# Interface changes in an antibody Fv directed at a YCII-related domain

A serine near the end of a helix stood out in the target site, drawing hydrogen bonds from both chains of an antibody Fv. The target was a YCII-related domain-containing protein from Solirubrobacterales. All structures and binding outcomes described here were predicted computationally, not measured.

Target sequence: MPSFLFSFRAPRDYAPTADTRADWNGFFQGLSPHLEDIGNPIFSRQSVGETGGATVLGGYTLINAGSLEEARELAAGCPLVTRGGGVEIGEITPLSEMPGATRAGSQTTTA

Starting design: VH: QVQLVQSGAEVKKPGSSVKVSCKASGYTFSNNVLHWVRQAPGQGLEWIGYIFPFFDATEYNQKFKDKATITADESTNTAYMELSSLRSEDTAVYYCARKHRGPFYWGQGTLVTVSS VL: DIQMTQSPSTLSASVGDRVTITCSASSSVFAVHWYQQKPGKAPKLLIYTTDKLASGVPARFSGSGSGTEFTLTISSLQPDDFATYYCHQDYNFRLTFGQGTKVEVK

Computed backbone of the complex, before any changes:
Amino acid sequence: MPSFLFSFRAPRDYAPTADTRADWNGFFQGLSPHLEDIGNPIFSRQSVGETGGATVLGGYTLINAGSLEEARELAAGCPLVTRGGGVEIGEITPLSEMPGATRAGSQTTTA
Amino acid sequence: QVQLVQSGAEVKKPGSSVKVSCKASGYTFSNNVLHWVRQAPGQGLEWIGYIFPFFDATEYNQKFKDKATITADESTNTAYMELSSLRSEDTAVYYCARKHRGPFYWGQGTLVTVSS
Amino acid sequence: DIQMTQSPSTLSASVGDRVTITCSASSSVFAVHWYQQKPGKAPKLLIYTTDKLASGVPARFSGSGSGTEFTLTISSLQPDDFATYYCHQDYNFRLTFGQGTKVEVK
């Protein structure tokens, strides 16, 4: 079963309220059987290199789904989508499945 | 590692109440759902309800809505379940449980015995 | 709530038998989880997310299924496997359990 990163992108002026907490709870209820790691909110951040844009890193969640399209459908309920933010979705590639990967656990470097 | 440690066995009289605790370690308590489940002698597993501490959210199985009250203390990473108006059919082993990275982890169980 | 129904409720088997237990959901679920329980003990996780073997669980246990129908299989029953087995699902943070399947000596 593939794993996906939901990277939550918050607007810079985003602030939690009672209404947003209720919306987030509802979002995670809809994700519940898919949850690999419910993750954490992120309030303190720094950048190195180009990470620019109108939104900031606001948190993350890891899920299991059958496809990227299913993951996208699950993310559509995220409260940030209607509040000037969104969800950046990445399909996670295990290191053992990377192109040319055969070296998990026993990396040998040519000198 | 996720670890859930529950309070000890209780013997109670009908009509009284009991509060069972579940102390969590090895994970962030507030951003994880914690469930309560029971098993009466010779019976199957029954879900009682959950608490999601960060959202201050609880939901209950309809059967236990007027019997159980689930709370949490984030400062001690401890969840509680209070059972009120105890009756003999409330005799059971009570478990706390939570999902972490796929698997569910369970506490050791707390036997609550209700007898005259 | 999504109802989970296990079949059979009781199963008589001998060591070496292939044992199959089913769990049916009243509506489609993403995954189920399987537990083994012996008298006086807490449930022990066997299979999580339908087909993933829990740490320390023997390879003779396997799970499969999708939608509304799920199966736990023990490929060659061992003496340690006489126990009661439960499935459950966790949609919307609400857990519902099958009623259990007792696997007992023939």

Numbering is sequential along each chain. Antibody residues are marked VH or VL, and the others, such as that serine, Ser32, belong to the target. Each mutant was compared with the parent sequence, the best design at that point.

1. The changes were VH Phe52 to Val, VL Asp90 to Leu and VL Tyr91 to His. VH Phe52 had rested on Ile38 and both VL residues on Pro33, with the VL Asp90 backbone hydrogen-bonded to Ser32. The mutant ranked far lower and was dropped. No reliable complex emerged, perhaps because smaller side chains covered Ile38 and Pro33 poorly.

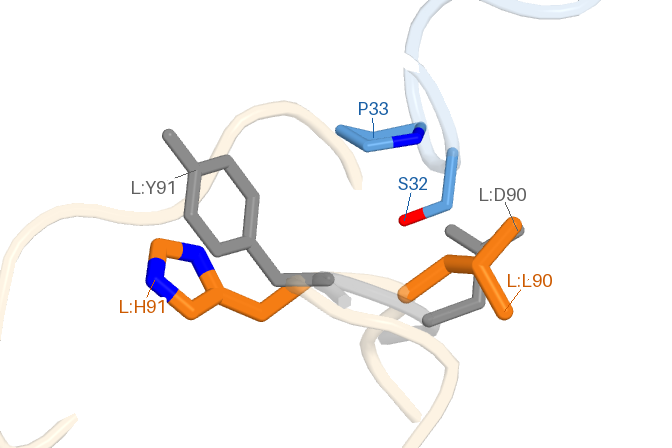
VL Tyr91 to His and VL Asp90 to Leu on the parent pose (old side chains gray, new orange), with target Ser32 and Pro33 in blue. Dashes in these pictures mark polar contacts in a single prediction; the description keeps to bonds found in a majority of the models.

2. VH Phe55 to Ser replaced a ring lying against Arg21, Trp24, Asn25 and Phe28, and VL Phe93 to Ile replaced one against Phe28, Gln29, Ser32 and Leu35. The pair came out far behind in the prediction. Its placement was uncertain, suggesting that this helical surface favored broad aromatic faces.

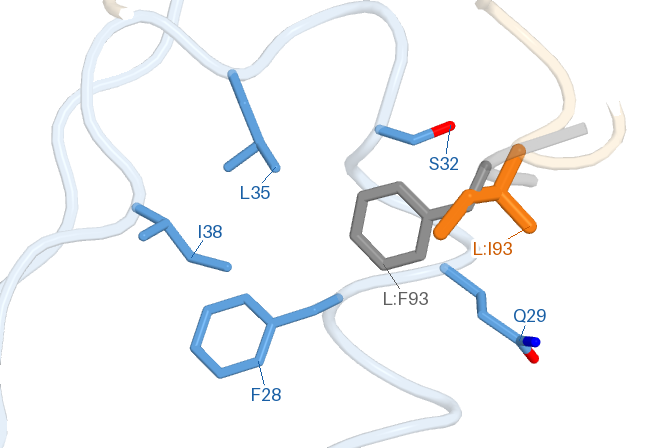
VL Phe93 to Ile, overlaid near Phe28, Gln29, Ser32 and Leu35.

3. VL Phe30 to Leu, VL Tyr91 to Met and VL Phe93 to Gln were combined. VL Phe30 had touched Met1, Pro33, His34 and Asn64, while the others lay at Pro33 and Phe28, respectively. The mutant ranked much lower, without a dependable pose. Rings stack well on proline, and the flexible replacements may have lost that fit.

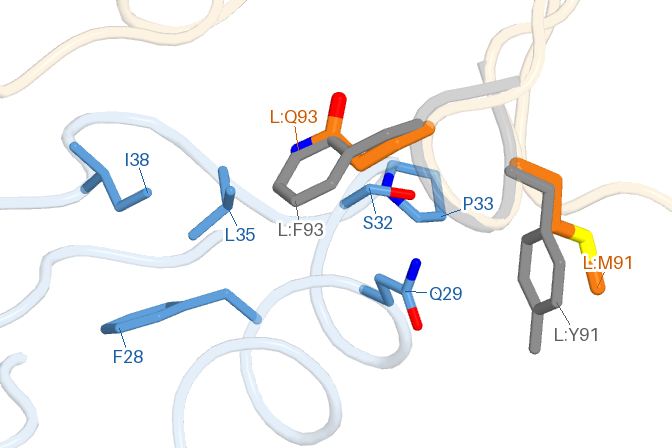
VL Phe93 to Gln and VL Tyr91 to Met, overlaid near Phe28 and Pro33.

4. VH Tyr50 to Asn altered a hydrogen-bond partner of Gln29, while VH Phe55 to Val and VL Phe93 to Trp altered the rings flanking Phe28. This combination fell far behind and could not be placed reliably. Shrinking one ring's position while enlarging the other may have spoiled the packing.

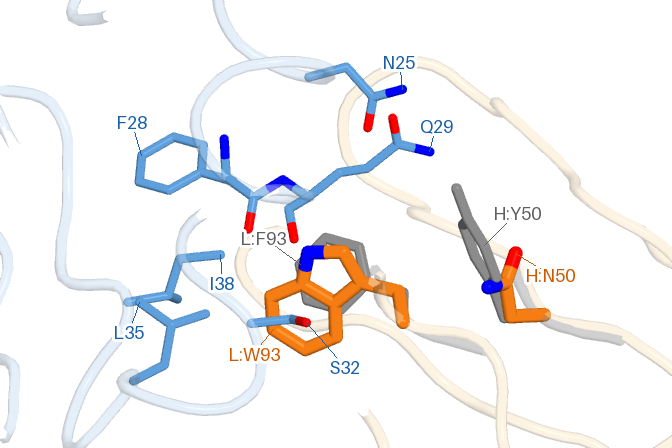
VL Phe93 to Trp and VH Tyr50 to Asn, overlaid near Asn25, Phe28 and Gln29.

5. VH Phe55 to Tyr and VL Phe93 to Ser, both at Phe28, accompanied VL Tyr91 to Ile at Pro33. The result ranked far lower, with no settled binding mode. Losing the VL rings or burying a new hydroxyl could each have contributed.

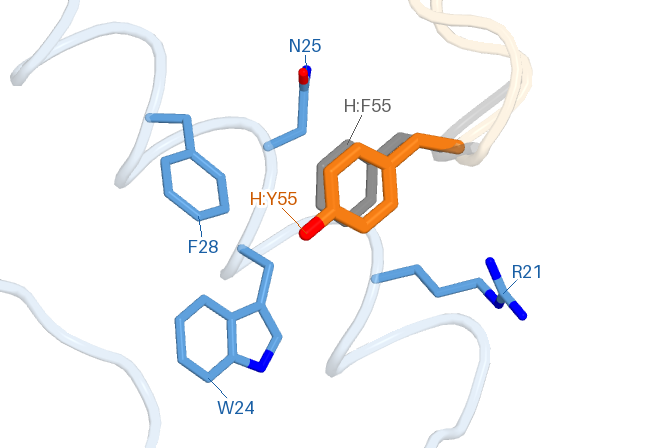
VH Phe55 to Tyr, overlaid near Arg21, Trp24, Asn25 and Phe28.

6. This mutant carried VH Asn31 to Ile, VH Lys99 to His and VL Phe30 to Trp. The VH residues had hydrogen-bonded to the backbones of Gly39 and Ser32, respectively, and the VL ring had covered Pro33 and His34. It came out far behind, its pose unresolved. Isoleucine lacks a side-chain donor and histidine lacks lysine's reach, so those bonds were probably compromised.

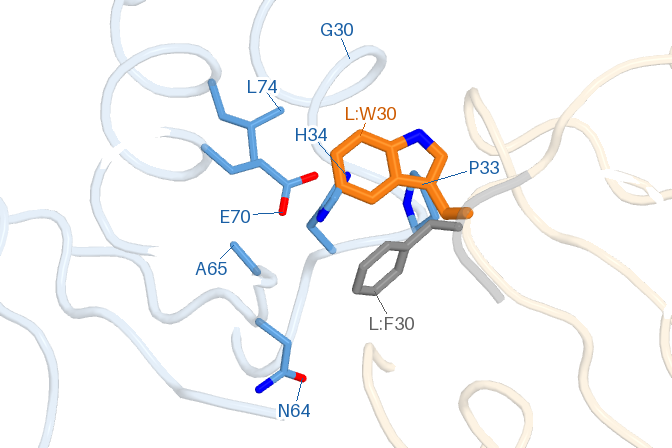
VL Phe30 to Trp, overlaid near Pro33, His34 and Asn64.

7. VH Thr28 to Ile, at a position without steady target contact, joined VL Asn92 to Ser and VL Phe93 to Tyr, where both backbones had bonded to Ser32. The ranking was much lower, and no convincing complex formed. An added hydroxyl may have been unwelcome beside nonpolar Phe28 and Leu35, although its effect was not isolated.

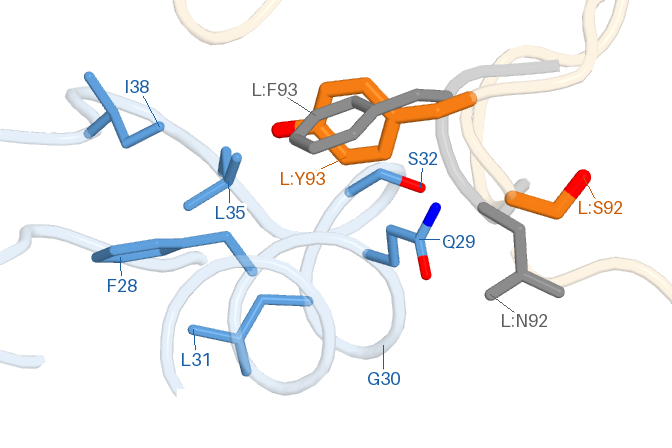
VL Phe93 to Tyr and VL Asn92 to Ser, overlaid near Phe28, Ser32 and Leu35.

8. VH Arg101 to Asn was paired with VL Phe30 to Tyr. The arginine had formed a backbone-to-backbone hydrogen bond with Glu36 and a salt bridge with Asp37, and the ring had spanned Pro33 and Asn64. The mutant ranked lower and was not kept. VH Asn101 only grazed the acidic pair, VL Tyr30 retained Met1, Pro33 and His34 but lost Asn64, and VL Asn92 gained contact with Gln29. Looser contact at either changed position could explain the decline.

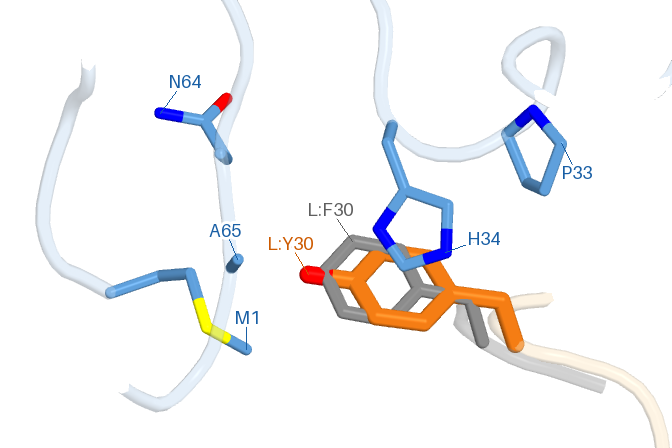
VL Phe30 to Tyr with Met1, Pro33, His34 and Asn64.

9. VH Glu59 to Ile, VH Arg101 to Trp and VL Asn92 to Lys replaced polar partners of Gln29, the Glu36–Asp37 pair and Ser32, respectively. The prediction put this mutant far behind. With no trustworthy pose, contacts could not identify the cause.

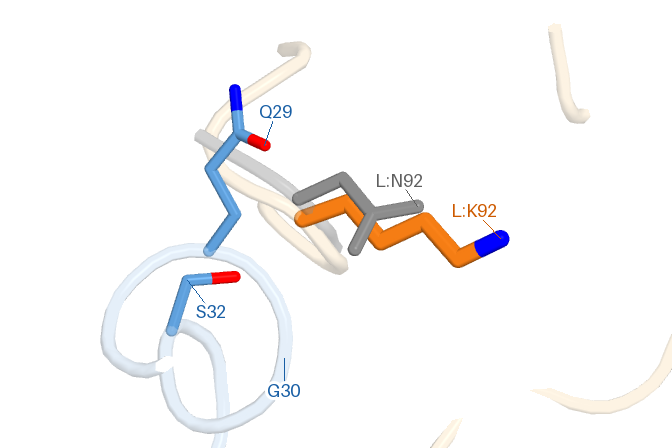
VL Asn92 to Lys, overlaid near Gln29, Gly30 and Ser32.

10. VH Phe54 to Tyr came with VL Asp90 to Glu. The old residues had bonded through their backbones to Arg21 and Ser32, respectively, and the aspartate had also touched Pro33. The mutant ranked far higher and became the parent sequence. VH Tyr54 kept its bond and now also lay against Arg21, while VL Glu90 exchanged the earlier contacts for packing against Ser32. VH Glu59 lost its bond to Gln29, and VL Tyr91 left Pro33. Tyrosine often pairs well with arginine, and glutamate's extra length may have improved the fit, but neither change could be credited alone.

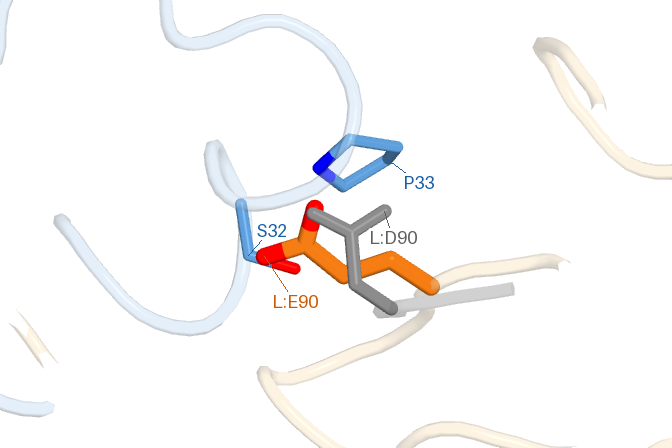
VL Asp90 to Glu with Ser32 and Pro33.

11. VH Phe55 to Pro and VL Phe30 to Arg replaced the rings at Trp24 and His34, respectively. The mutant came out far behind the new parent sequence and lacked a reliable pose. Proline may have distorted CDR-H2, and arginine brought charge to a patch previously covered by a nonpolar ring.

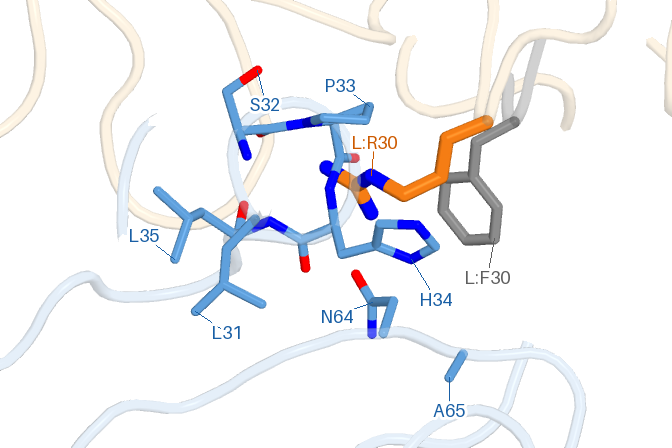
VL Phe30 to Arg, overlaid near Pro33, His34, Asn64 and Ala65.

12. VH Tyr54 to Phe and VL Glu90 to Asp restored the starting residues at Arg21 and Ser32, while VH Arg101 to His changed the partner of Glu36 and Asp37. This ranked far lower. VH Phe54 made no steady contact, and VH His101 bonded to the Glu36 backbone and touched Asp37 without a salt bridge. The starting contacts of VL Asp90, VL Tyr91 and VH Glu59 returned, and VL Asn92 gained a backbone bond with Gln29. The reversions alone might have explained the drop.

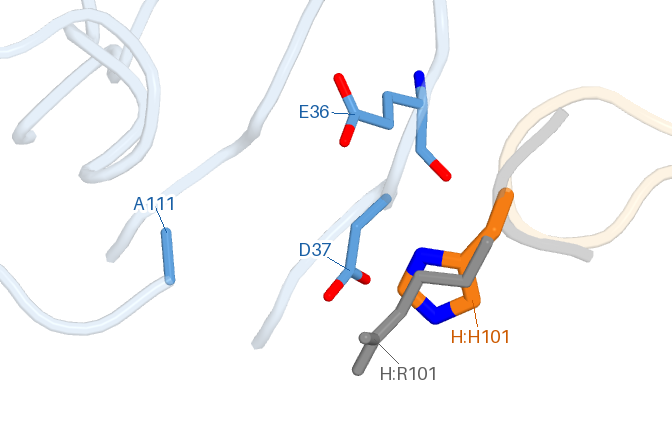
VH Arg101 to His with Glu36 and Asp37.

13. VH Pro53 to Ile, VH Arg101 to Leu and VH Phe104 to Trp were introduced together. Only the arginine had steadily contacted the target, at Glu36 and Asp37. The mutant came out ahead and became the parent sequence. VH Leu101 kept the backbone bond and rested against Glu36, so the salt bridge appeared dispensable here. The other new residues made no steady contact. Elsewhere, VH Asn31 bonded to Asn40, VH Phe52 reached Phe28 and VH Glu59 regained Gln29, while VL Asn92 lost its bond to Ser32. Together, the changes may have reseated the loops.

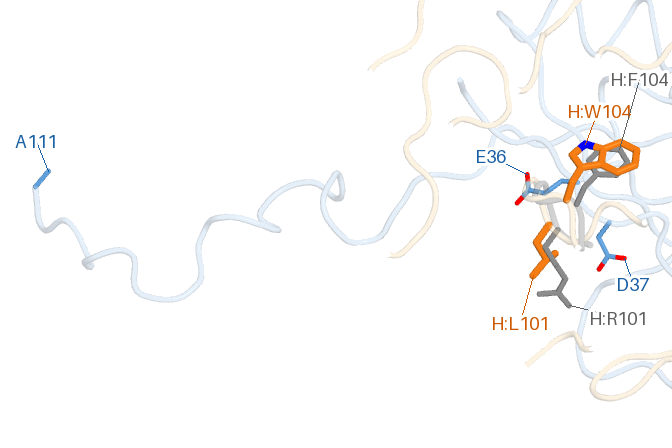
VH Arg101 to Leu and VH Phe104 to Trp with Glu36 and Asp37.

14. The changes were VH Val33 to Leu, VL Phe30 to Asn and VL Glu90 to His. The valine had brushed Ile38, both VL residues had touched Pro33, and the glutamate had by now hydrogen-bonded to Ser32. The mutant ranked much lower and had no clear placement. Disrupted packing and bonding around Ser32 and Pro33 was a plausible cause.

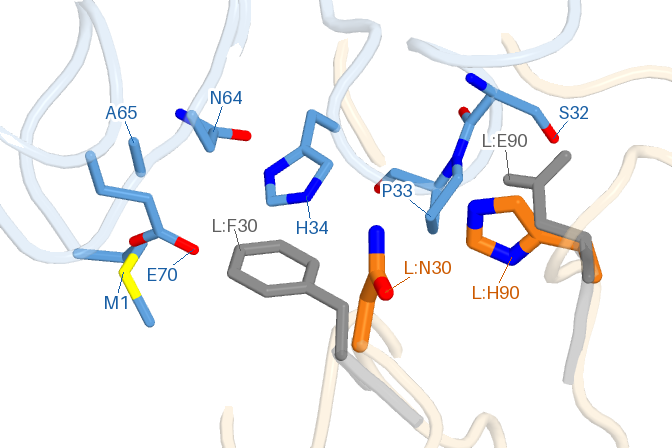
VL Phe30 to Asn and VL Glu90 to His, overlaid near Ser32, Pro33 and His34.

15. VH Phe55 to Leu, at Trp24 and Phe28, was combined with VL Glu90 to Tyr, at Ser32 and Pro33. The pair fell far behind, with a doubtful pose. Leucine preserved hydrophobicity but not flatness, and tyrosine may have crowded Ser32.

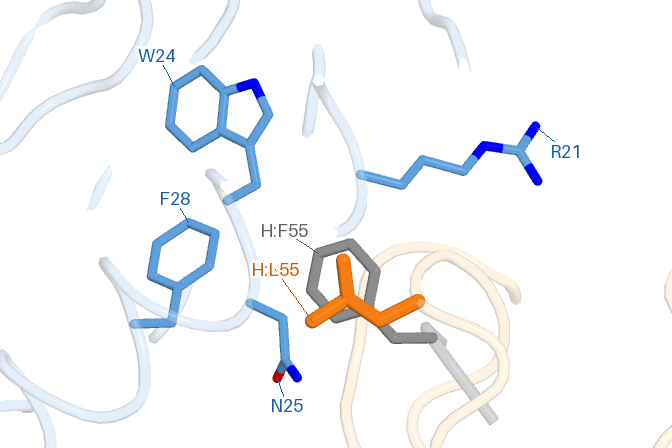
VH Phe55 to Leu with Arg21, Trp24, Asn25 and Phe28.

16. VH Phe55 to Tyr added a hydroxyl to the ring at Trp24, and VH Lys99 to Gly removed the amine bonded to the Ser32 and Leu35 backbones. The mutant ranked far lower, yielding no dependable complex. Carbonyls at the helix end probably lost their donor, and the hydroxyl may also have fitted poorly.

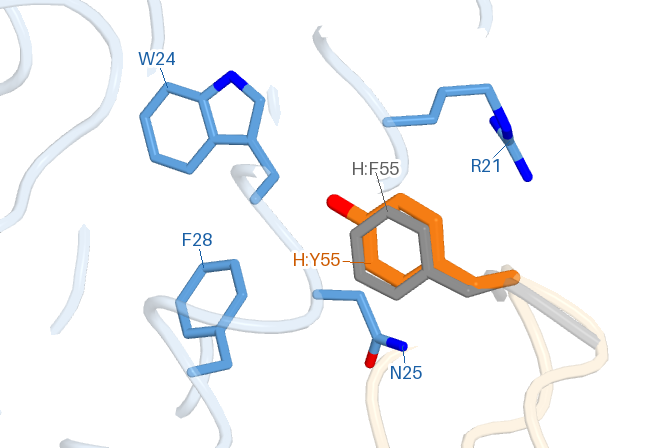
VH Phe55 to Tyr, overlaid beside Arg21, Trp24, Asn25 and Phe28.

17. VH Phe55 to Gln and VL Phe93 to Thr replaced the rings flanking Phe28 with polar side chains. This mutant came out far behind, its position uncertain. Loss of nonpolar packing along the helix was the likely reason.

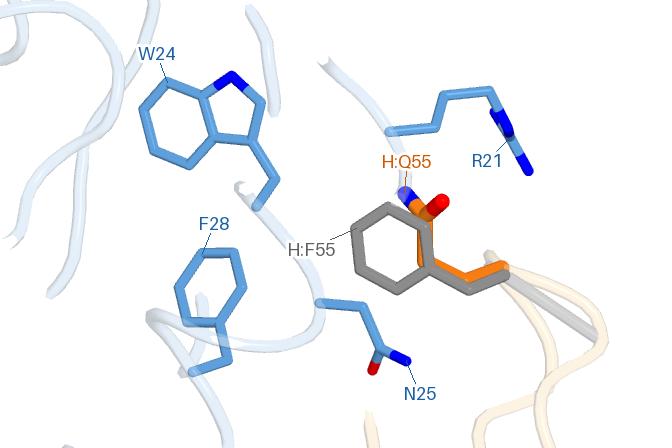
VH Phe55 to Gln, overlaid near Arg21, Trp24, Asn25 and Phe28.

Mutant 13 was the best design overall, ranking far higher than the start with a confidently predicted interface. It carried VH Pro53 to Ile, VH Phe54 to Tyr, VH Arg101 to Leu, VH Phe104 to Trp and VL Asp90 to Glu.

Final design: VH: QVQLVQSGAEVKKPGSSVKVSCKASGYTFSNNVLHWVRQAPGQGLEWIGYIFIYFDATEYNQKFKDKATITADESTNTAYMELSSLRSEDTAVYYCARKHLGPWYWGQGTLVTVSS VL: DIQMTQSPSTLSASVGDRVTITCSASSSVFAVHWYQQKPGKAPKLLIYTTDKLASGVPARFSGSGSGTEFTLTISSLQPDDFATYYCHQEYNFRLTFGQGTKVEVK

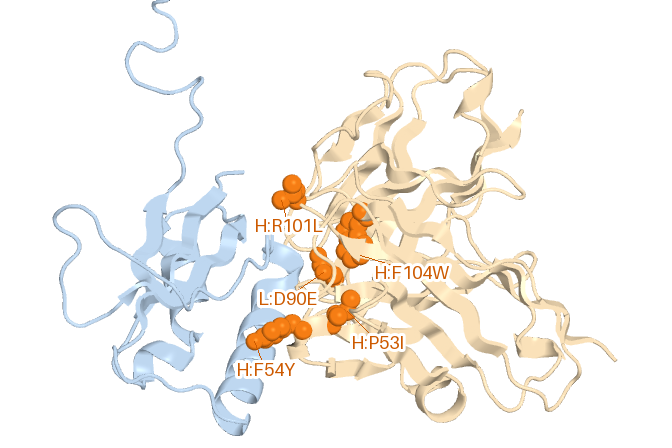
The final complex, with the target pale blue, the binder pale orange and side chains differing from the start as orange spheres.

For this target, the predictions favored phenylalanine at VH 55 and VL 93, against the helix bearing Phe28, and at VL 30, over Pro33 and His34. Around these rings, they favored long polar side chains at Ser32 (VH Lys99 and VL Glu90) and hydrogen-bond partners for Gln29 (VH Tyr50 and VH Glu59). VH Tyr54 lay at Arg21, VH Phe52 covered Phe28 and Ile38, and VH Asn31 bonded to Gly39 and Asn40. At VH 101, backbone pairing with Glu36 seemed to matter more than positive charge.

The predictions argued against removing the VH Lys99 amine, placing leucine or a ring at VL 90, or replacing the phenylalanines at VH 55, VL 30 and VL 93, even with other aromatics. Because every mutant combined changes, these position-specific preferences remained inferences.